# Replacements in a minibinder for a Paenibacillus protein

The target is a glycosyl hydrolases family 2 sugar binding domain-containing protein from Paenibacillus.

Target sequence: MKRHTIISTDGSWVNALENEPIEAWVQPREGEAYVWGASDSIGPAAVVAKTFKVHSNEIRIATLFLSVDNYGIVLINGVPVIIDEPQDTLAFYNPGRTFHIEPFLHKGENNIVIAGFNSPSNANRSVGNPAGILARIEIQYEQ

Starting binder: MIKFISFTAETIRKIFESDEFFLYIADGSGASKFIDASSSPEIIALYLELLRKAAEYMEKFQKAGEEDLEKLLREFAEEIMEIMEKLREELRR

Predicted starting complex, target first:
Amino acid sequence: MKRHTIISTDGSWVNALENEPIEAWVQPREGEAYVWGASDSIGPAAVVAKTFKVHSNEIRIATLFLSVDNYGIVLINGVPVIIDEPQDTLAFYNPGRTFHIEPFLHKGENNIVIAGFNSPSNANRSVGNPAGILARIEIQYEQ
Amino acid sequence: MIKFISFTAETIRKIFESDEFFLYIADGSGASKFIDASSSPEIIALYLELLRKAAEYMEKFQKAGEEDLEKLLREFAEEIMEIMEKLREELRR
């Protein structure tokens, strides 16, 4: 049996367009990437999605690591479960934030939808107004 | 092609029955907050509006062809953004 599952944002996600991180963002691990929305790559909002398989209901721990510039909402299996926005105390660097998601997962096919929003909402992305979504799901199963 | 798993009334019921957590909020203060049964009527009403909108769009996503899904995702983001702005204002009161 697999002991863990890792699912991270990359260009294979629905509507995902990979982009380069800036110094002010936590850097992605190998095999993951910041993304924005391919359908409107310079627009102030992006939505990306992924289906993934959970191999057992016997979950010891499940986390979502999220870094969004500027803020976002996460839906798991159609349920809005997380609202995330920049932390006031971290003005120069977005370290990302970890959430526990065990209650929202089940054995079999699951989905995640992440909507990211760039501020100001009436302006397009640019070099001076970058936007991106990085997410990493980590699941450790019971032995 | 993404296959959306429809959530059920049972899933929603389980979230509300937990009493411990049904929307996890990380605001700009660095603190985490929750929307649960003890939240104000205004906040609960906005959360229910989010749930209703999410259910509507999950159904649309399941029925959409690949060519329409990106448009629907954009429309979903626009509608959710409006509800989120109101919810964030209520949470800051």
């Amino acid at each position: 049996m697999k002991r863990h599952t890792i699912i991270s944002t990359d260009g294979s996600w629905v509507n995902a367009l990979e982009n380069e991180p800036i110094e002010a963002w936590v850097q992605p691990r190998e095999g993951e990437a910041y993304v924005w929305g391919a359908s409107d790559s310079i627009g102030p909002a992006a939505v990306v999605a992924k289906t993934f398989k959970v191999h057992s209901n016997e979950i010891r721990i499940a986390t979502l690591f999220l870094s969004v510039d500027n803020y976002g909402i996460v839906l798991i299996n159609g349920v809005p479960v997380i609202i995330d926005e920049p932390q006031d105390t971290l003005a120069f660097y977005n370290p990302g934030r970890t959430f526990h998601i065990e209650p929202f997962l089940h054995k079999g096919e699951n989905n995640i939808v992440i909507a990211g929003f760039n501020s100001p909402s009436n302006a397009n992305r640019s070099v001076g107004n970058p936007a991106g979504i990085l997410a990493r799901i980590e699941i450790q199963y019971e032995q | 092609m993404i296959k959306f798993i429809s959530f059920t009334a049972e899933t929603i019921r389980k979230i509300f029955e937990s009493d411990e957590f049904f929307l996890y909020i990380a605001d700009g203060s660095g603190a985490s907050k929750f929307i649960d049964a003890s939240s104000s009527p205004e906040i609960i009403a906005l959360y229910l509006e989010l749930l209703r909108k999410a259910a509507e769009y999950m159904e649309k996503f399941q029925k959409a062809g690949e060519e329409d899904l990106e448009k629907l995702l954009r429309e979903f983001a626009e509608e959710i953004m409006e509800i989120m702005e109101k919810l964030r204002e209520e949470l800051r009161r």

All structures and binding effects here are computed rather than measured.

## Tyrosine 24 to glutamine, glutamate 78 to proline

Relative to the starting design, does this variant bind more tightly or more loosely?

Prediction: More tightly. In the binder's strand, Gln24 keeps tyrosine's backbone hydrogen bonds to target Val81 and Ile83 and its contact with Phe99, but loses Ile82. Position 78, in the binder's third helix, has no lasting target contact before or after. These contacts leave the gain unexplained. Both replacements enter the running best.

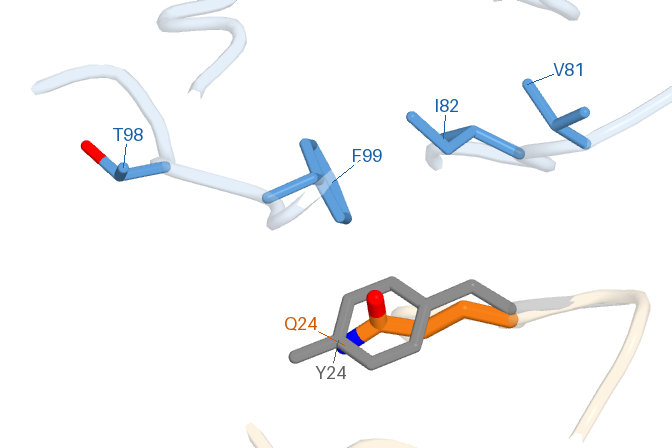
Tyrosine 24 (gray) to glutamine (orange), with target Val81, Ile82 and Phe99 (blue). Each close-up shows one of several predicted models, with close polar atoms joined by dashes; some don't hold up in repeat predictions, and the text doesn't count them.

## Glycine 28 to lysine

Suppose this replacement were introduced. What would happen to binding?

Prediction: It would probably weaken. The binder's loop glycine forms a backbone hydrogen bond with target Asp88, whereas the variant cannot be placed reliably. The loop may need glycine's flexibility.

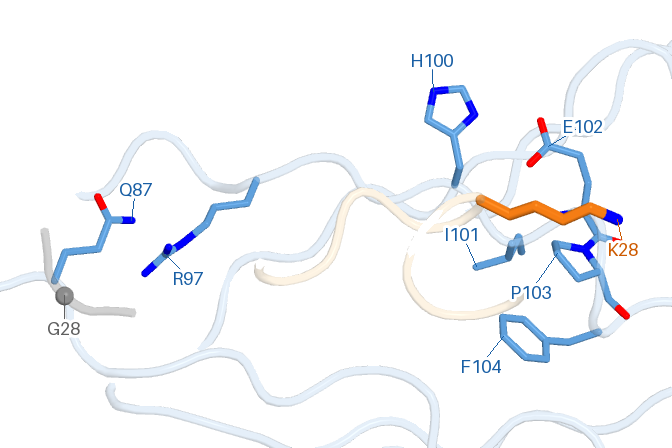
Glycine 28 to lysine, overlaid on the earlier pose, with target Gln87, Arg97 and Phe104.

## Alanine 54 to asparagine

Does this replacement make the binder less effective?

Prediction: Yes, much less effective. Ala54, in the binder's second helix, rests against target Pro80. With asparagine the binding arrangement is uncertain, perhaps because a larger, polar group fits this nonpolar spot poorly.

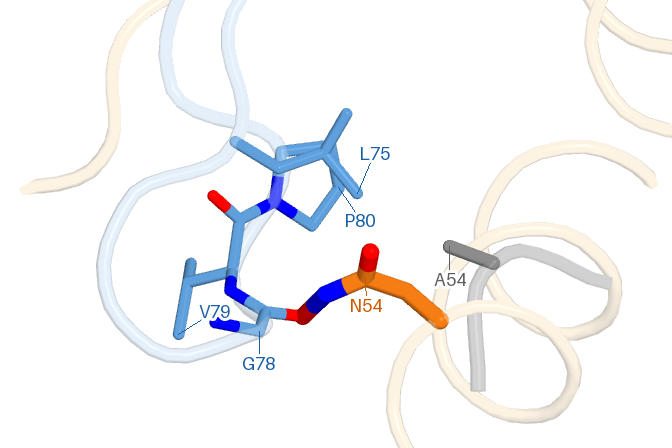
Alanine 54 to asparagine, with target Leu75, Val79 and Pro80.

## Isoleucine 25 to alanine

How does this variant stack up against the running best?

Prediction: Far behind it. The binder's strand residue Ile25 lies against target Ile83, and the variant has no dependable placement. Shortening the side chain probably removes hydrophobic support for the strand pairing.

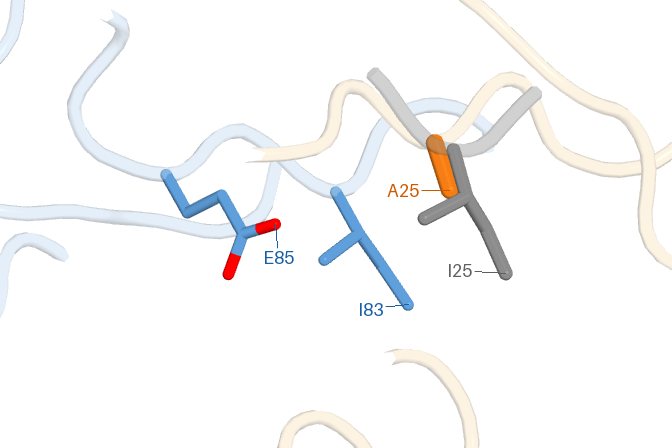
Isoleucine 25 to alanine, with target Ile83 and Glu85.

## Phenylalanine 7 to tyrosine, leucine 50 to histidine

What is the expected outcome of this pair?

Prediction: Probably diminished binding. The binder's loop residue Phe7 grazes target Asn77 and Gly78, while its second-helix Leu50 meets target Pro80. The variant's contacts are uncertain. Added polarity at either position could be responsible.

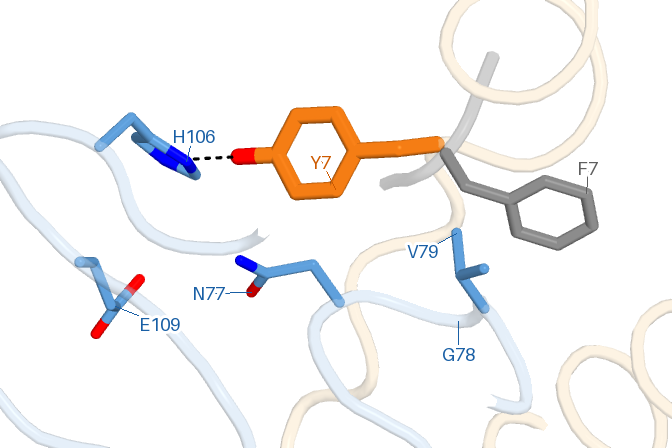
Phenylalanine 7 to tyrosine, with target Asn77, Gly78 and Val79.

## Aspartate 19 to glycine

For binding, is this variant an upgrade or a downgrade?

Prediction: A downgrade. Asp19 sits in a binder loop without persistent target contact, and the variant's placement is unclear, so contacts offer no explanation. Glycine might make the loop too mobile.

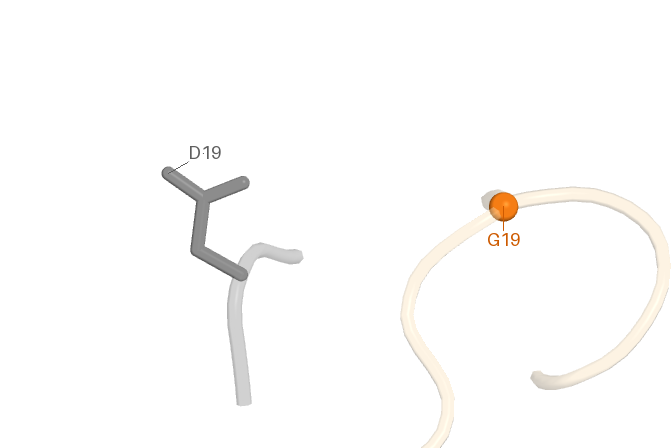
Aspartate 19 to glycine, overlaid on the earlier pose, with no target residue near enough to draw.

## Serine 6 to lysine

Relative to the running best, is this variant a tighter or a looser binder?

Prediction: Looser. The binder's loop serine brushes target Gly78 and Asn111, while lysine finds no stable partner. Elsewhere, binder Arg74 gains contact with target Pro44, and binder Phe76 with target Phe117, apparently without compensating.

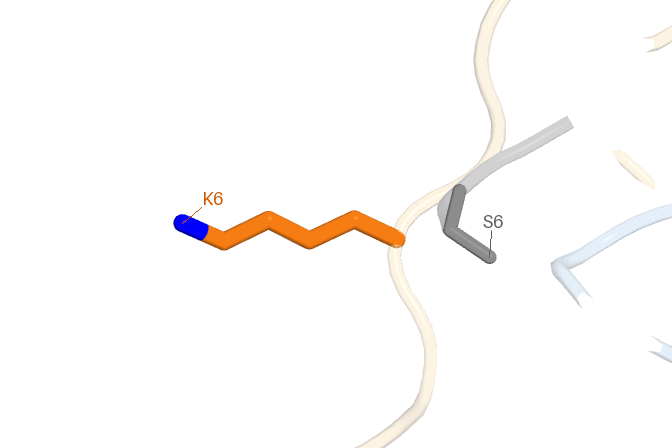
Serine 6 to lysine, with the old binder overlaid on the new pose and no target residue near enough to draw.

## Serine 6 to aspartate, leucine 50 to isoleucine

Suppose both replacements were made. How would binding respond?

Prediction: It would probably weaken. Binder Ser6 lightly touches target Gly78 and Asn111, and binder Leu50 meets target Pro80; the variant has no clear docking arrangement. Charge at position 6 or altered branching in the helix could be the cause.

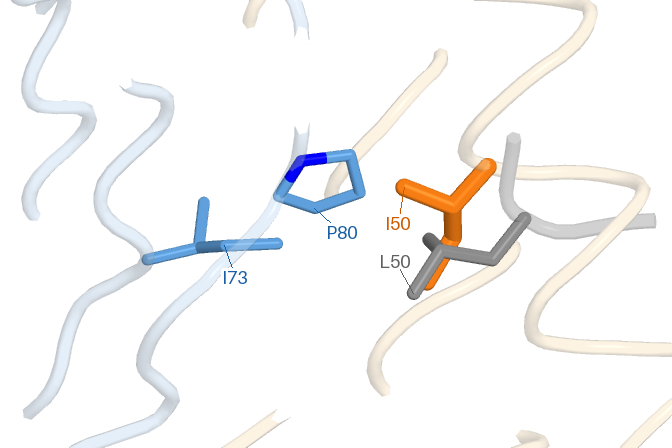
Leucine 50 to isoleucine, with target Ile73 and Pro80.

## Alanine 77 to methionine

Does this replacement render the binder less effective?

Prediction: Yes, less effective. In the binder's third helix, methionine keeps alanine's contact with target Phe117 and adds Tyr71, while binder Leu73 gains target Ala45 and Ala46. The added contacts do not explain the loss, though extra bulk might shift the helix unfavorably.

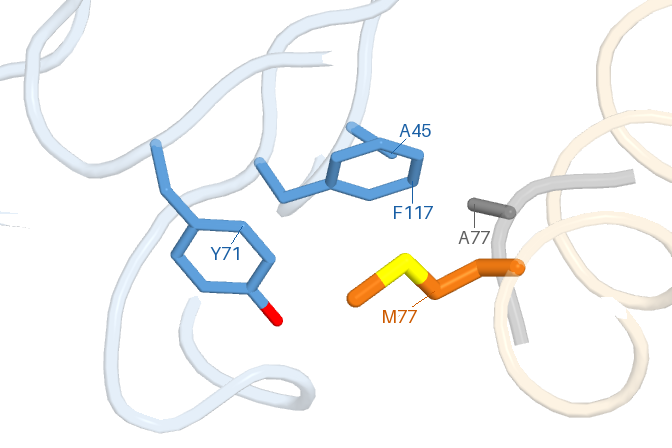
Alanine 77 to methionine, with target Ala45, Tyr71 and Phe117.

## Phenylalanine 4 to tyrosine, leucine 23 to glycine

How does this variant compare with the running best?

Prediction: It falls far behind. The binder's loop residue Phe4 sits against target Ala49 and Val113, and its strand residue Leu23 covers target Val81, Ile82 and Ile83. The variant cannot be positioned with confidence. Glycine may strip away strand packing, or tyrosine may bury a hydroxyl among nonpolar groups.

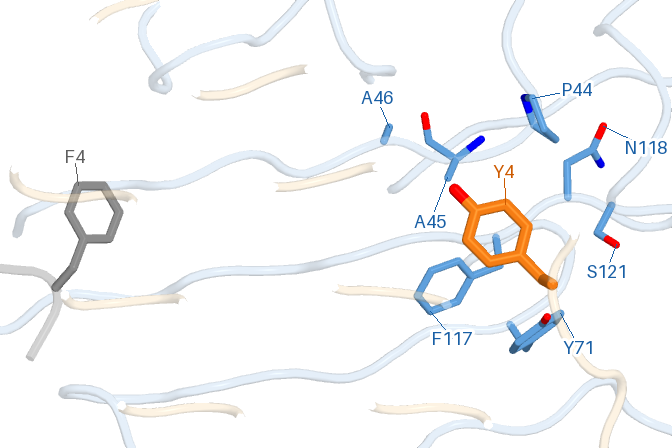
Phenylalanine 4 to tyrosine, overlaid on the earlier pose, with target Ala45, Tyr71 and Phe117.

## Glutamate 20 to glutamine, phenylalanine 76 to lysine

What binding outcome is expected from these replacements?

Prediction: Probably diminished binding. In a binder loop, Gln20 meets target Pro103 more fully than glutamate does. In the third helix, Lys76 loses phenylalanine's light contact with target Val47 and Ala115. Binder Phe21 and Met84 gain target His100 and Ile73, respectively. A charge near a nonpolar patch may outweigh those gains, although neither replacement is tested alone.

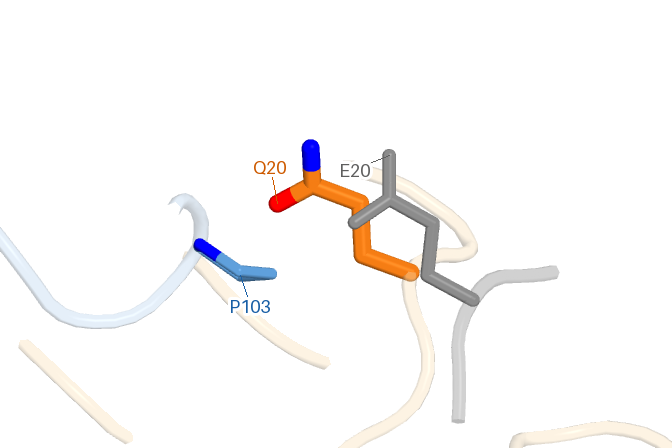
Glutamate 20 to glutamine, with target Pro103.

## Leucine 73 to isoleucine

Is this variant an upgrade or a downgrade for binding?

Prediction: A large upgrade. In the binder's third helix, isoleucine retains leucine's contact with target Val47 and also reaches Ala45. The two side chains are equal in size, so branching nearer the backbone probably suits this nonpolar surface better. The variant becomes the running best.

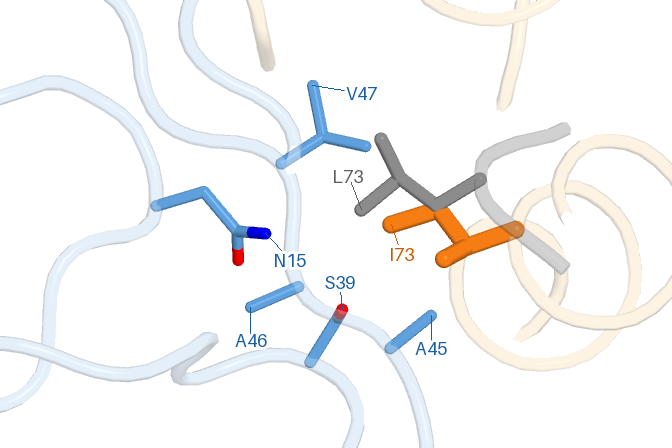
Leucine 73 to isoleucine, with target Ala45, Ala46 and Val47.

## Aspartate 27 to glutamine, arginine 88 to histidine

Is this variant a tighter or a looser binder than the running best?

Prediction: Much looser. The binder's strand residue Asp27 hydrogen-bonds through its backbone to target Arg97, and its third-helix Arg88 lies against target Glu85. The variant's geometry is unresolved. Each replacement removes a charge opposite to its partner's, so either could cost attraction.

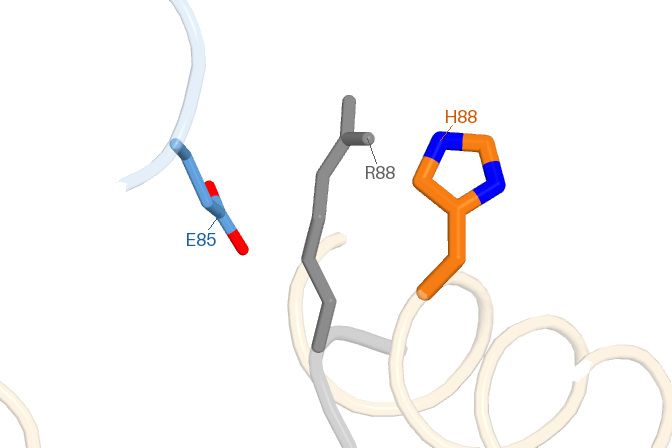
Arginine 88 to histidine, overlaid on the earlier pose, with target Glu85.

## Phenylalanine 4 to glutamate, glutamine 24 to proline

Suppose the binder carried this pair. What would happen to binding?

Prediction: It would probably weaken sharply, and no reliable complex emerges. Glutamate puts a charge where binder Phe4 contacts target Val47 and Val113. Proline lacks the amide hydrogen that binder Gln24 offers when pairing with the backbone of target Val81 and Ile83. Either change could account for the loss.

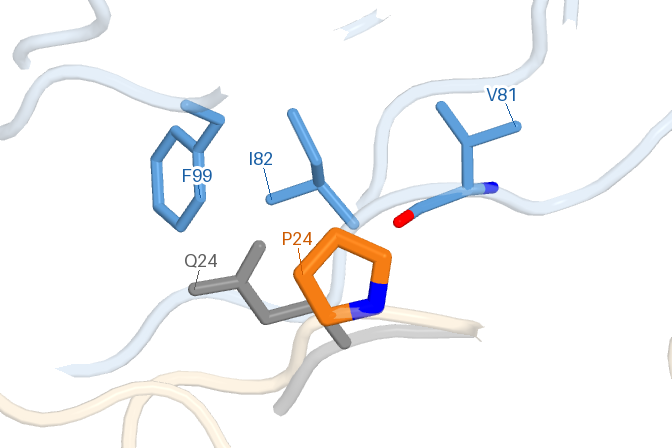
Glutamine 24 to proline, with target Val81, Ile82 and Phe99.

## Phenylalanine 21 to proline

Does this replacement leave the binder less effective?

Prediction: No, more effective. Phe21, in a binder loop, presses against target Phe104, which proline only skims. Reduced contact does not explain the gain, but proline may stiffen the loop leading into the strand. The replacement joins the running best.

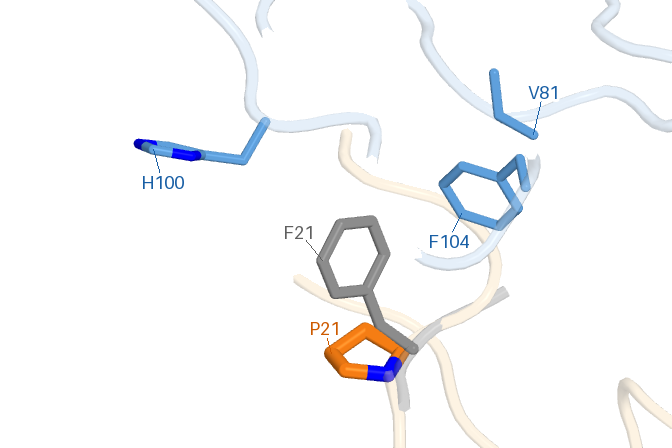
Phenylalanine 21 to proline, with target Val81, His100 and Phe104.

## Glutamine 24 to tyrosine

How does this variant stack up against the running best?

Prediction: Far behind it. Binder Gln24 pairs with the backbone of target Val81 and Ile83 and touches Phe99, while restoring tyrosine leaves the placement uncertain. This supports glutamine in the present background. Tyrosine makes those same contacts in the starting design, however, so the reason is unclear.

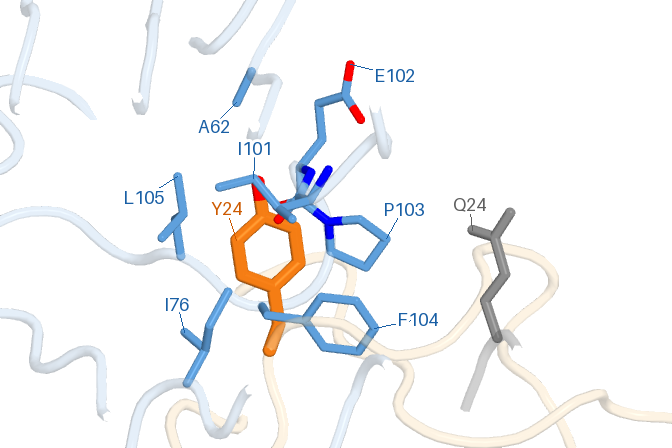
Glutamine 24 to tyrosine, overlaid on the earlier pose, with target Ile76, Pro103 and Phe104.

## What the predictions favor

The overall best design combines tyrosine 24 to glutamine, glutamate 78 to proline, leucine 73 to isoleucine and phenylalanine 21 to proline, with Pro78 never tested alone. Its interface is confidently modelled, and it is predicted to bind far better than the start.

Final binder: MIKFISFTAETIRKIFESDEPFLQIADGSGASKFIDASSSPEIIALYLELLRKAAEYMEKFQKAGEEDLEKLIREFAPEIMEIMEKLREELRR

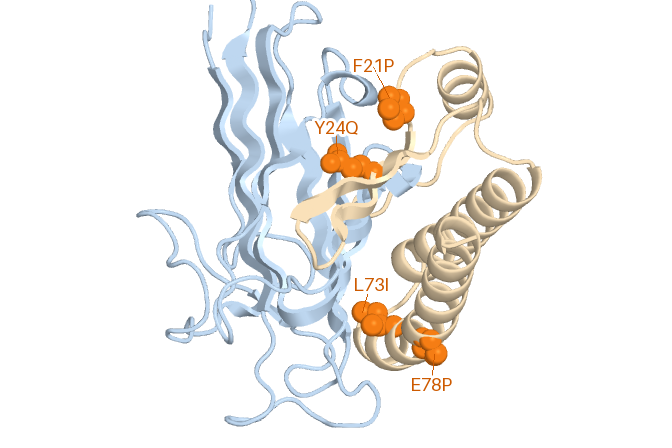
The final complex, with the target pale blue, the binder pale orange and replaced side chains as orange spheres.

The predictions favor a binder whose Gln24, Ala26 and Gly28 form backbone hydrogen bonds with target Val81, Ile83, Glu85 and Asp88, supported by hydrophobic binder residues Leu23 and Ile25. Proline is preferred to phenylalanine at position 21, and binder Asp27 and Arg88 offer complementary charges near target Arg97 and Glu85.

Around this strand, they favor closely fitting nonpolar side chains: binder Phe4 against target Val47 and Val113, binder Leu50 and Ala54 near target Pro80, binder Ile73 and Phe76 around target Val47, and a small binder Ala77 against target Phe117.

They discourage enlarging those helical alanines, trimming the strand's hydrophobic residues, charging position 6, or introducing glycine at 19, lysine at 28, or tyrosine or proline at 24, though some of this evidence comes from paired replacements. Extra contacts alone do not ensure better predicted binding.